The target was a FadR family transcriptional regulator from Brucella intermedia, and the sequence used may represent just one domain of it. Its site was a largely helical surface, with exposed aliphatic and aromatic side chains bordered by polar and charged ones.

Target sequence: METEAARLAALRITRKGLAHLEKMLAQRGSRDELDRETFVARDFAFHEAIVAASGNNALIEVYAFFSASIRESIEATLNGELPEPSDKAHRQIVEAIASGDPDKAGATVRRFMAPLIEELERLLAS

Starting binder, an 81-residue minibinder: MSEFEEILEELKEIIEEFKELAKNKKGNKKKLKIAFLLFEKKVGDKVVEYLAKEKYSQEEFEEIMELMKELYDLFKEVMKK

Here is the predicted structure of the unmutated complex.
Amino acid sequence: METEAARLAALRITRKGLAHLEKMLAQRGSRDELDRETFVARDFAFHEAIVAASGNNALIEVYAFFSASIRESIEATLNGELPEPSDKAHRQIVEAIASGDPDKAGATVRRFMAPLIEELERLLAS
Amino acid sequence: MSEFEEILEELKEIIEEFKELAKNKKGNKKKLKIAFLLFEKKVGDKVVEYLAKEKYSQEEFEEIMELMKELYDLFKEVMKK
Repeated sequence: METEAARLAALRITRKGLAHLEKMLAQRGSRDELDRETFVARDFAFHEAIVAASGNNALIEVYAFFSASIRESIEATLNGELPEPSDKAHRQIVEAIASGDPDKAGATVRRFMAPLIEELERLLAS
Repeated sequence: MSEFEEILEELKEIIEEFKELAKNKKGNKKKLKIAFLLFEKKVGDKVVEYLAKEKYSQEEFEEIMELMKELYDLFKEVMKK
């Protein structure tokens, strides 16, 4: 879902919306800068801000609906159960949205999610 | 069959698969968690693509969300210890 939200965000992003995404990225920081609970909350808030920037109320509701599952995924990356996306990978999403190119934004999020999806598929098949 | 109807049928099939996993005990609870996390990451790319088109009615959205709530209720049972 975040792939489609990022595509819409790139098409709809305003100067204020981009400033908000940059702020949420900065507040997320790195896992080593914050206690675990705070980092999980800020990583969730960053991804939630991308979905909000899409301006699509259905995607916003779906994302909010899955909030507990999304937090569980973040916890799994911190526990080493799933591959953890880098800080650079998070920044690349914001840069892609800022470009205004929906295909670039979508492709960037797809690459961001691919290692997570691949590991989940492997675990399900075993 | 319309795109909306295809999405509903896909969601119903997934719900039945999750129910079957939930009936089988311990080992299937782990698989149900993994399946749900995978579903959230991919959320039927079709479902999300449909919602992103912004061409659904309020009634269509409510039907989709009702089925997704049923899936989530199964997930919440898995997340109980």

All structures were models, and the effect of each substitution on binding was computed rather than measured.

At the outset, the binder's second helix ran from target Leu120 and Leu124, past Ser69 and Phe66, to Met1 and Glu4. The following loop reached target Arg12 and Asn56, and the third helix covered target Val62 and Phe65. Every substitution below was made in the binder.

## Mutant 1: Val48Ala

Val48Ala was predicted to improve binding and became the running best. In the second helix, valine had touched target Met1 and Glu4, whereas alanine kept Met1. Elsewhere, contacts were both gained and lost. Alanine favors helices more than β-branched valine does, which may have helped this segment settle against the target.

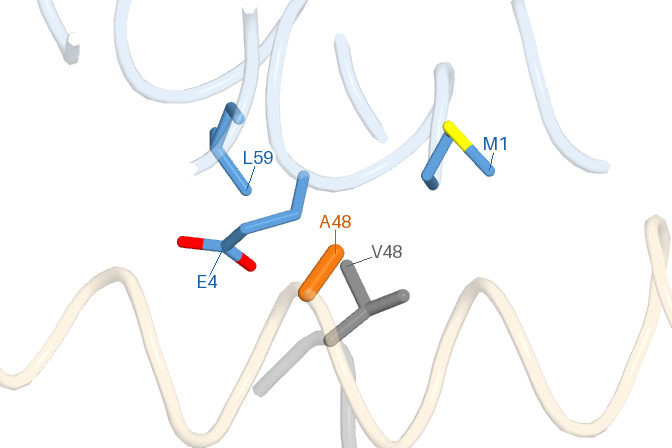
Val48Ala near target Met1, Glu4 and Leu59, with the old side chain in gray, the new one in orange and target residues in blue. The close-ups each come from a single predicted structure, whose polar contacts are dashed; the text follows the consensus of the predictions, so the two can differ.

## Mutant 2: Lys33Arg + Lys69Arg

With Lys33Arg + Lys69Arg, the modelled interaction got much stronger, and both substitutions were carried forward. Like the lysines before them, Arg33 in the second helix formed salt bridges with target Glu72 and Glu81, and Arg69 in the third lay against target Phe65. Arginine's flat guanidinium group suits both carboxylates and aromatic rings, but neither substitution could be credited separately.

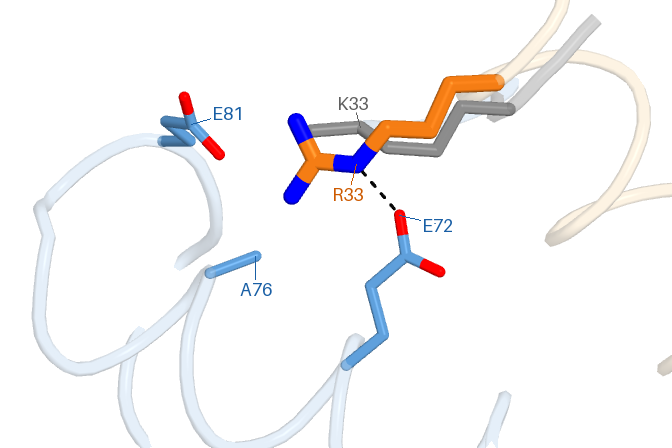
Lys33Arg beside target Glu72, Ala76 and Glu81.

## Mutant 3: Leu37Phe

Leu37Phe ranked worse than the running best and was dropped. Leucine, in the second helix, had touched target Ser69 and Leu120. The ring kept Leu120 and traded Ser69 for Glu72, Ser73 and Leu82, while binder Arg33 lost its salt bridge to Glu72. In this background, the wider reach apparently did not repay the disturbance.

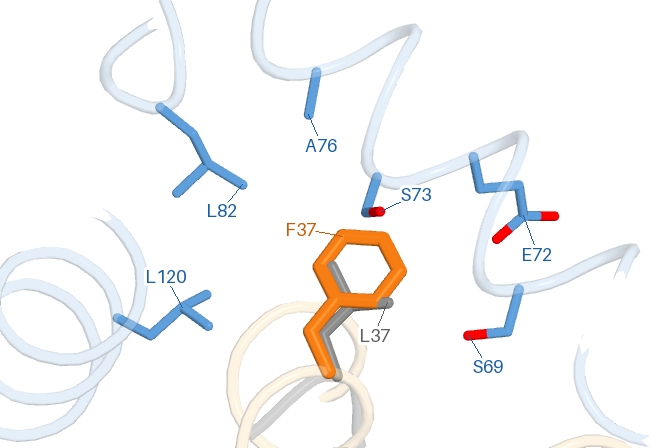
Leu37Phe among target Ser69, Glu72, Ser73, Leu82 and Leu120.

## Mutant 4: Glu49Asp

Glu49Asp was expected to be a much weaker binder. Glutamate, in the second helix, had only grazed target Glu4, but the shorter aspartate pressed against it, bringing like charges together. Binder Lys31 also lost a hydrogen bond to the backbone of target Ser126. Repulsion and aspartate's poor helix propensity may both have contributed.

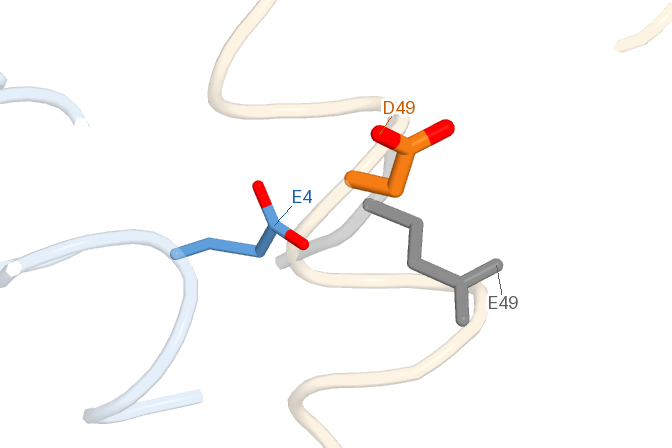
Glu49Asp next to target Glu4.

## Mutant 5: Ala48Asn

Ala48Asn left predicted binding about the same, and alanine stayed. Where alanine touched target Met1 and Glu4, asparagine hydrogen-bonded to the Met1 backbone and contacted Glu4 and Leu59. Binder Val47 lost target Val62. The position evidently had room for a small polar group, though without net benefit.

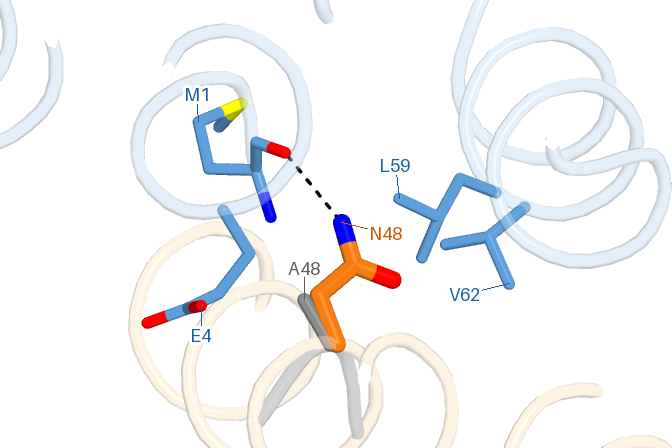
Ala48Asn with target Met1, Glu4, Leu59 and Val62.

## Mutant 6: Leu37Phe + Met68Leu

Leu37Phe + Met68Leu outperformed the running best in silico and replaced it. Phe37 again left target Ser69 for Glu72 and Ser73 while keeping Leu120. In the third helix, Leu68 met the same target residues as methionine had: Val62, Phe65 and Phe66. Binder Val43 gained Phe66, and Leu51 gained target Leu59.

Since Leu37Phe alone had ranked worse, Met68Leu made the difference, at least alongside Phe37. The less flexible leucine may have fitted this hydrophobic patch more snugly.

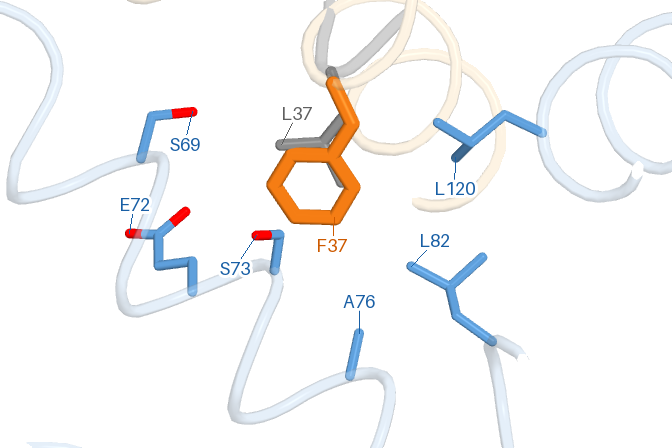
Leu37Phe among target Ser69, Glu72, Ser73 and Leu120.

## Mutant 7: Lys41Ile + Arg69Gln

Lys41Ile + Arg69Gln ranked about level with the running best and was not adopted. Lysine, in the second helix, had lain against target Met113 and Leu116, while isoleucine touched Met113 and Ile117. Gln69 retained target Phe65. Both positions seemed to offer mainly nonpolar contact, which uncharged side chains could also supply.

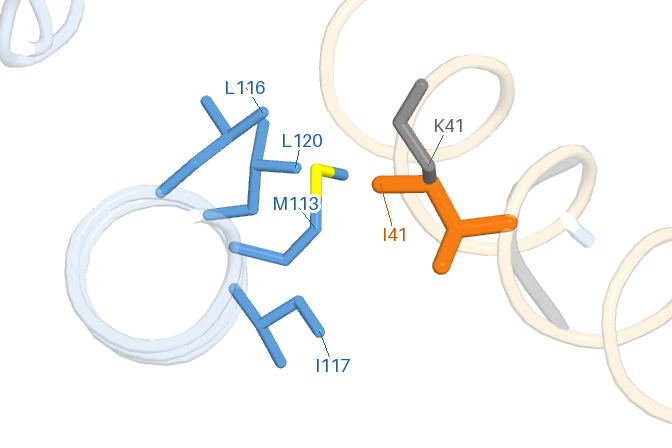
Lys41Ile facing target Met113, Leu116, Ile117 and Leu120.

## Mutant 8: Lys53Asn

Lys53Asn was predicted to impair binding. Neither residue, at the end of the second helix, made lasting contact with the target, although binder Leu51 lost target Leu59. The effect was presumably indirect, perhaps through the shape of the helix end.

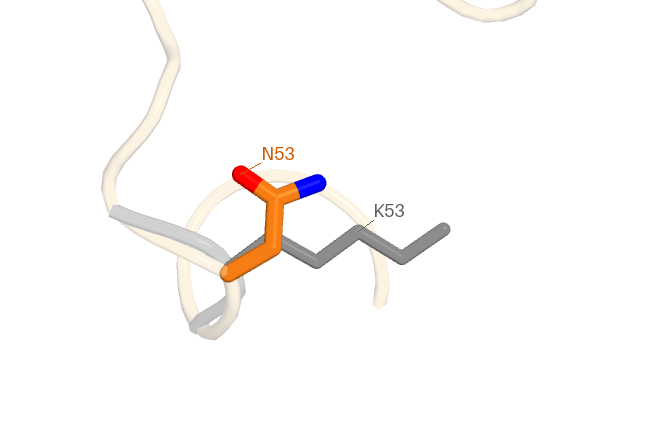
Lys53Asn, with no target residue close enough to be drawn.

## Mutant 9: Ile15Leu + Arg69Gln

Ile15Leu + Arg69Gln ranked far worse. Position 15, in the first helix, stayed clear of the target with either side chain, and Gln69 preserved the contact with target Phe65. Binder Val43 lost target Phe66. As Gln69 had been tolerated in mutant 7, suspicion fell on Leu15, which may have altered the binder's internal packing.

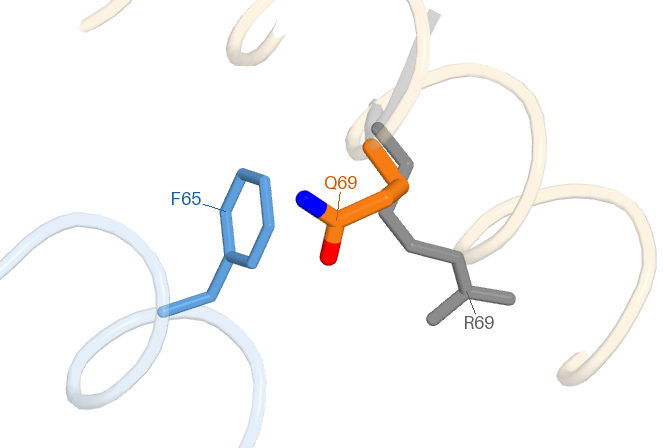
Arg69Gln against target Phe65.

## Mutant 10: Arg33Lys + Glu49Lys

The modelled interaction got much weaker with Arg33Lys + Glu49Lys. Arg33 had by then only skimmed target Glu72 and Glu81, whereas Lys33 formed a salt bridge with Glu81. Lys49 moved against target Glu4. Despite these complementary charges, binder Leu21 lost target Leu124 and Val43 lost Phe66. Charge matching alone thus seemed a poor guide, though the blame could not be divided.

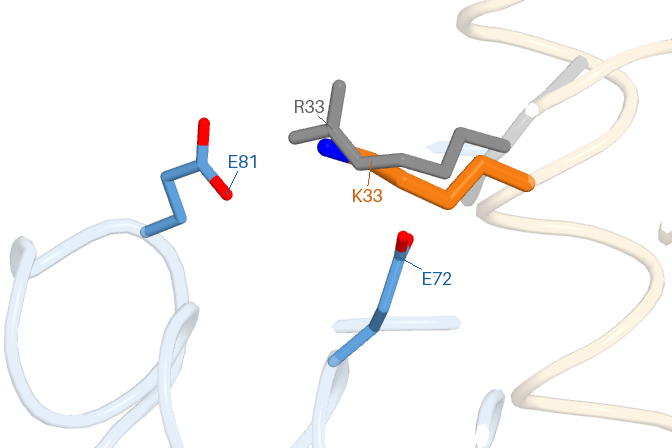
Arg33Lys near target Glu72 and Glu81.

## Mutant 11: Ile34Thr + Glu49Tyr

Ile34Thr + Glu49Tyr underperformed in silico. In the second helix, threonine kept isoleucine's contacts with target Leu120 and Leu123 and added Leu124, but placed a hydroxyl among leucines. Tyr49 leaned on target Glu4, while binder Val43 lost Phe66 and Leu68 lost Phe65. Either substitution could have been responsible. Like Asp49 and Lys49, tyrosine sat closer to Glu4 than glutamate had, hinting that crowding there was unhelpful whatever the charge.

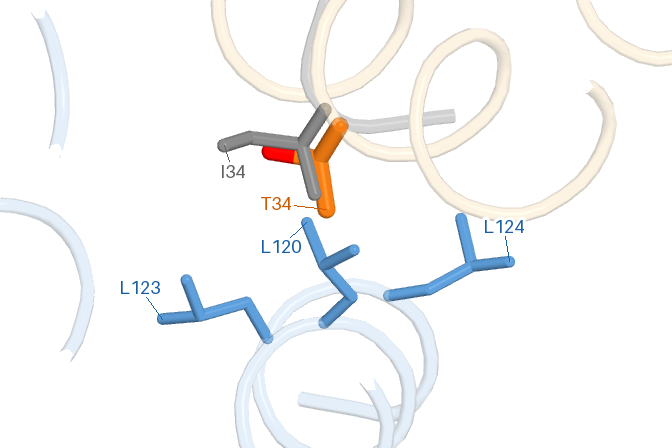
Ile34Thr against target Leu120, Leu123 and Leu124.

## Mutant 12: Glu40Met

Glu40Met was predicted to impair binding severely. Glutamate, midway along the second helix, had rested on target Phe66 while hydrogen-bonding to Ser69. Methionine kept only the Phe66 contact, and binder Phe37 and Val43 lost target Glu72 and Phe66, respectively. A polar partner for Ser69 may have helped to position the helix.

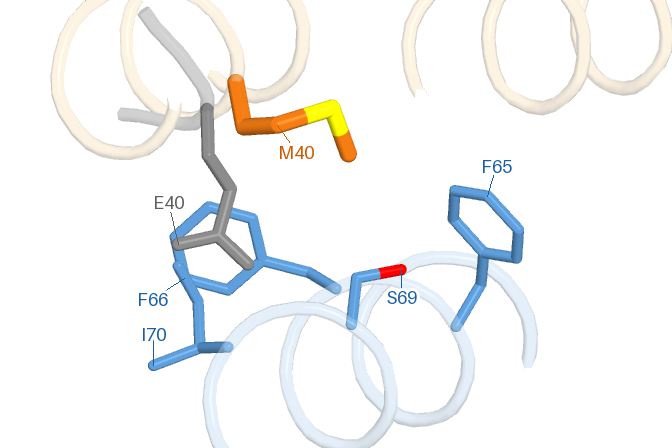
Glu40Met near target Phe65, Phe66, Ser69 and Ile70.

## Mutant 13: Arg69Gln

Arg69Gln made no appreciable difference to predicted binding, and arginine was retained. Glutamine lay against target Phe65 just as arginine had, so a positive charge appeared unnecessary there. This also pointed more firmly to Ile15Leu as the liability in mutant 9.

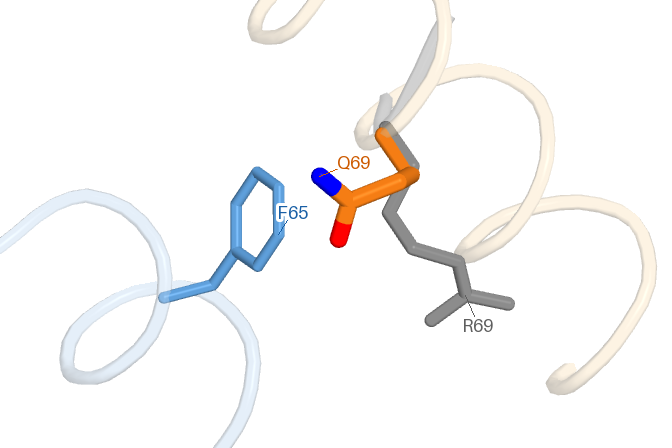
Arg69Gln beside target Phe65.

## Mutant 14: Glu54Gln + Phe61Tyr

Glu54Gln + Phe61Tyr was expected to be a far weaker binder. In the loop, Glu54 had formed a salt bridge with target Arg12 and a hydrogen bond with Asn56, and neutral glutamine lost both. In the third helix, Tyr61 kept phenylalanine's contacts with target Ala58 and Glu61 and added a hydrogen bond to Glu61. The bond from binder Glu40 to target Ser69 also vanished. Losing the loop's anchor was a plausible cause, although it was not tested alone.

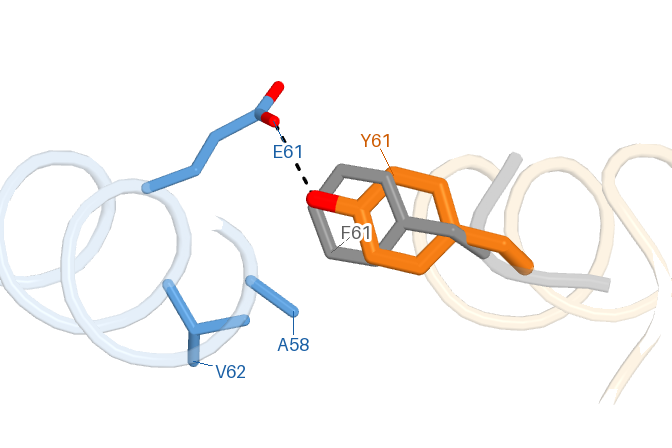
Phe61Tyr with target Ala58, Glu61 and Val62.

## Mutant 15: Glu40Met + Lys80Ala

Glu40Met + Lys80Ala ranked far below the running best. Met40 touched target Phe66 and Ser69 but lacked glutamate's hydrogen bond, and binder Phe36 also lost Ser69. Position 80, at the end of the third helix, had no lasting target contact before or after. The outcome resembled that of Glu40Met alone.

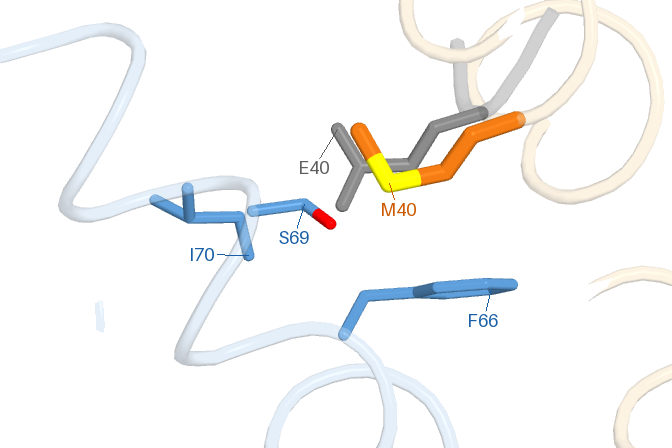
Glu40Met near target Phe66, Ser69 and Ile70.

## Mutant 16: Phe36Tyr + Glu40Met

Phe36Tyr + Glu40Met performed about as well in silico as the running best, without replacing it. Met40 touched target Phe66, Ser69 and Ile70, again without the hydrogen bond. One helical turn away, Tyr36 kept phenylalanine's contact with Ser69 and also hydrogen-bonded to it. Compared with Glu40Met alone, tyrosine recovered the loss, suggesting that Ser69 needed a partner and that either position could provide one.

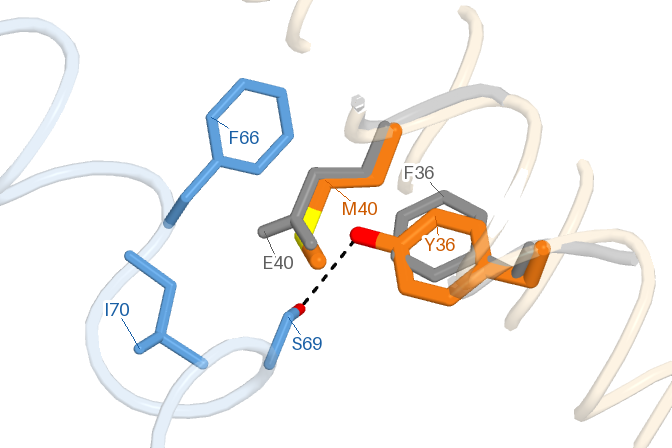
Phe36Tyr and Glu40Met with target Phe66, Ser69 and Ile70.

## Mutant 17: Phe39Leu + Glu40Ile

Phe39Leu + Glu40Ile made the modelled interaction much weaker. Phe39, in the second helix, had only brushed target Leu124, and leucine made no lasting contact. Ile40 met target Phe66 and Ile70 but could not hydrogen-bond to Ser69, which binder Phe36 also left. This fitted the pattern at position 40, though Leu39 may have shared the cost.

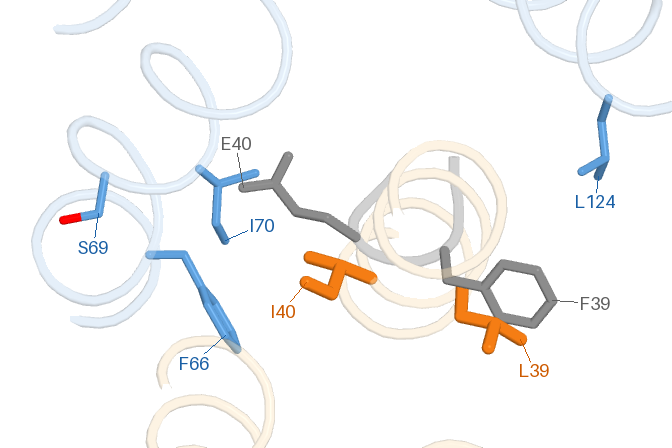
Phe39Leu and Glu40Ile with target Phe66, Ser69, Ile70 and Leu124.

## Mutant 18: Lys25Leu

Lys25Leu was expected to be a weaker binder. Both side chains, in the first helix, made only marginal contact with target Leu124. Binder Leu21 lost Leu124, and the hydrogen bond from binder Lys31 shifted from the backbone of target Leu123 to that of Leu124. Local contacts did not clearly explain the decline.

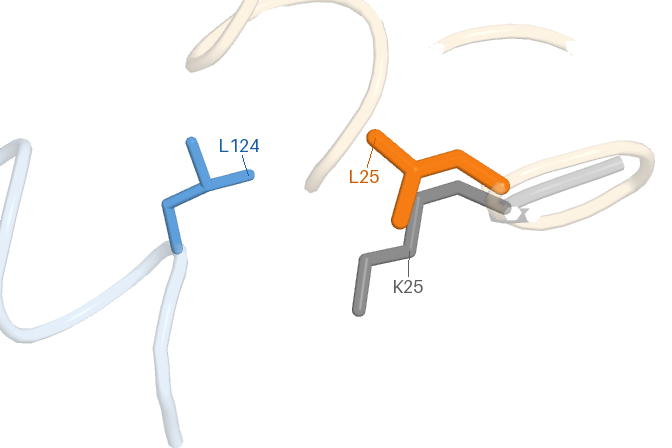
Lys25Leu near target Leu124.

## The final design

Mutant 6 was the best overall, carrying Val48Ala + Lys33Arg + Lys69Arg + Leu37Phe + Met68Leu. It ranked far better than the starting binder, and its interface was predicted with confidence.

Final sequence: MSEFEEILEELKEIIEEFKELAKNKKGNKKKLRIAFFLFEKKVGDKVAEYLAKEKYSQEEFEEIMELLRELYDLFKEVMKK

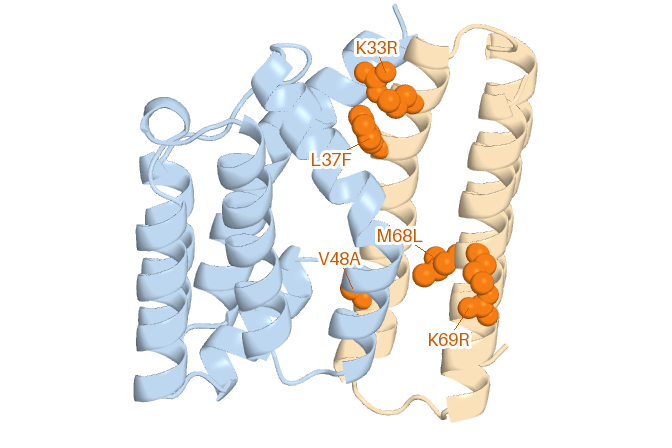
The final complex, with the target in pale blue, the binder in pale orange and side chains differing from the start as orange spheres.

The predictions favored a binder that covered both of the target's hydrophobic patches. Binder Leu21, Ile34, Ala35, Phe37 and Leu38 met the patch formed by target Leu120, Leu123 and Leu124. Binder Val43, Met65, Leu68 and Tyr72 met that of target Val62, Phe65 and Phe66, with leucine preferred to methionine at 68 when Phe37 was present. Alanine or asparagine suited position 48. The two arginines at 33 and 69 were favored as a pair, although glutamine served equally at 69.

Among polar contacts, the models favored a hydrogen bond to target Ser69, from binder Glu40 or Tyr36, and probably an acidic residue at 54 for target Arg12 and Asn56. They argued against a nonpolar residue at 40 without another partner for Ser69, and against replacing Glu49 with side chains that crowded target Glu4. Binder Ile15, Lys25 and Lys53 also seemed best left alone, despite having little or no contact with the target.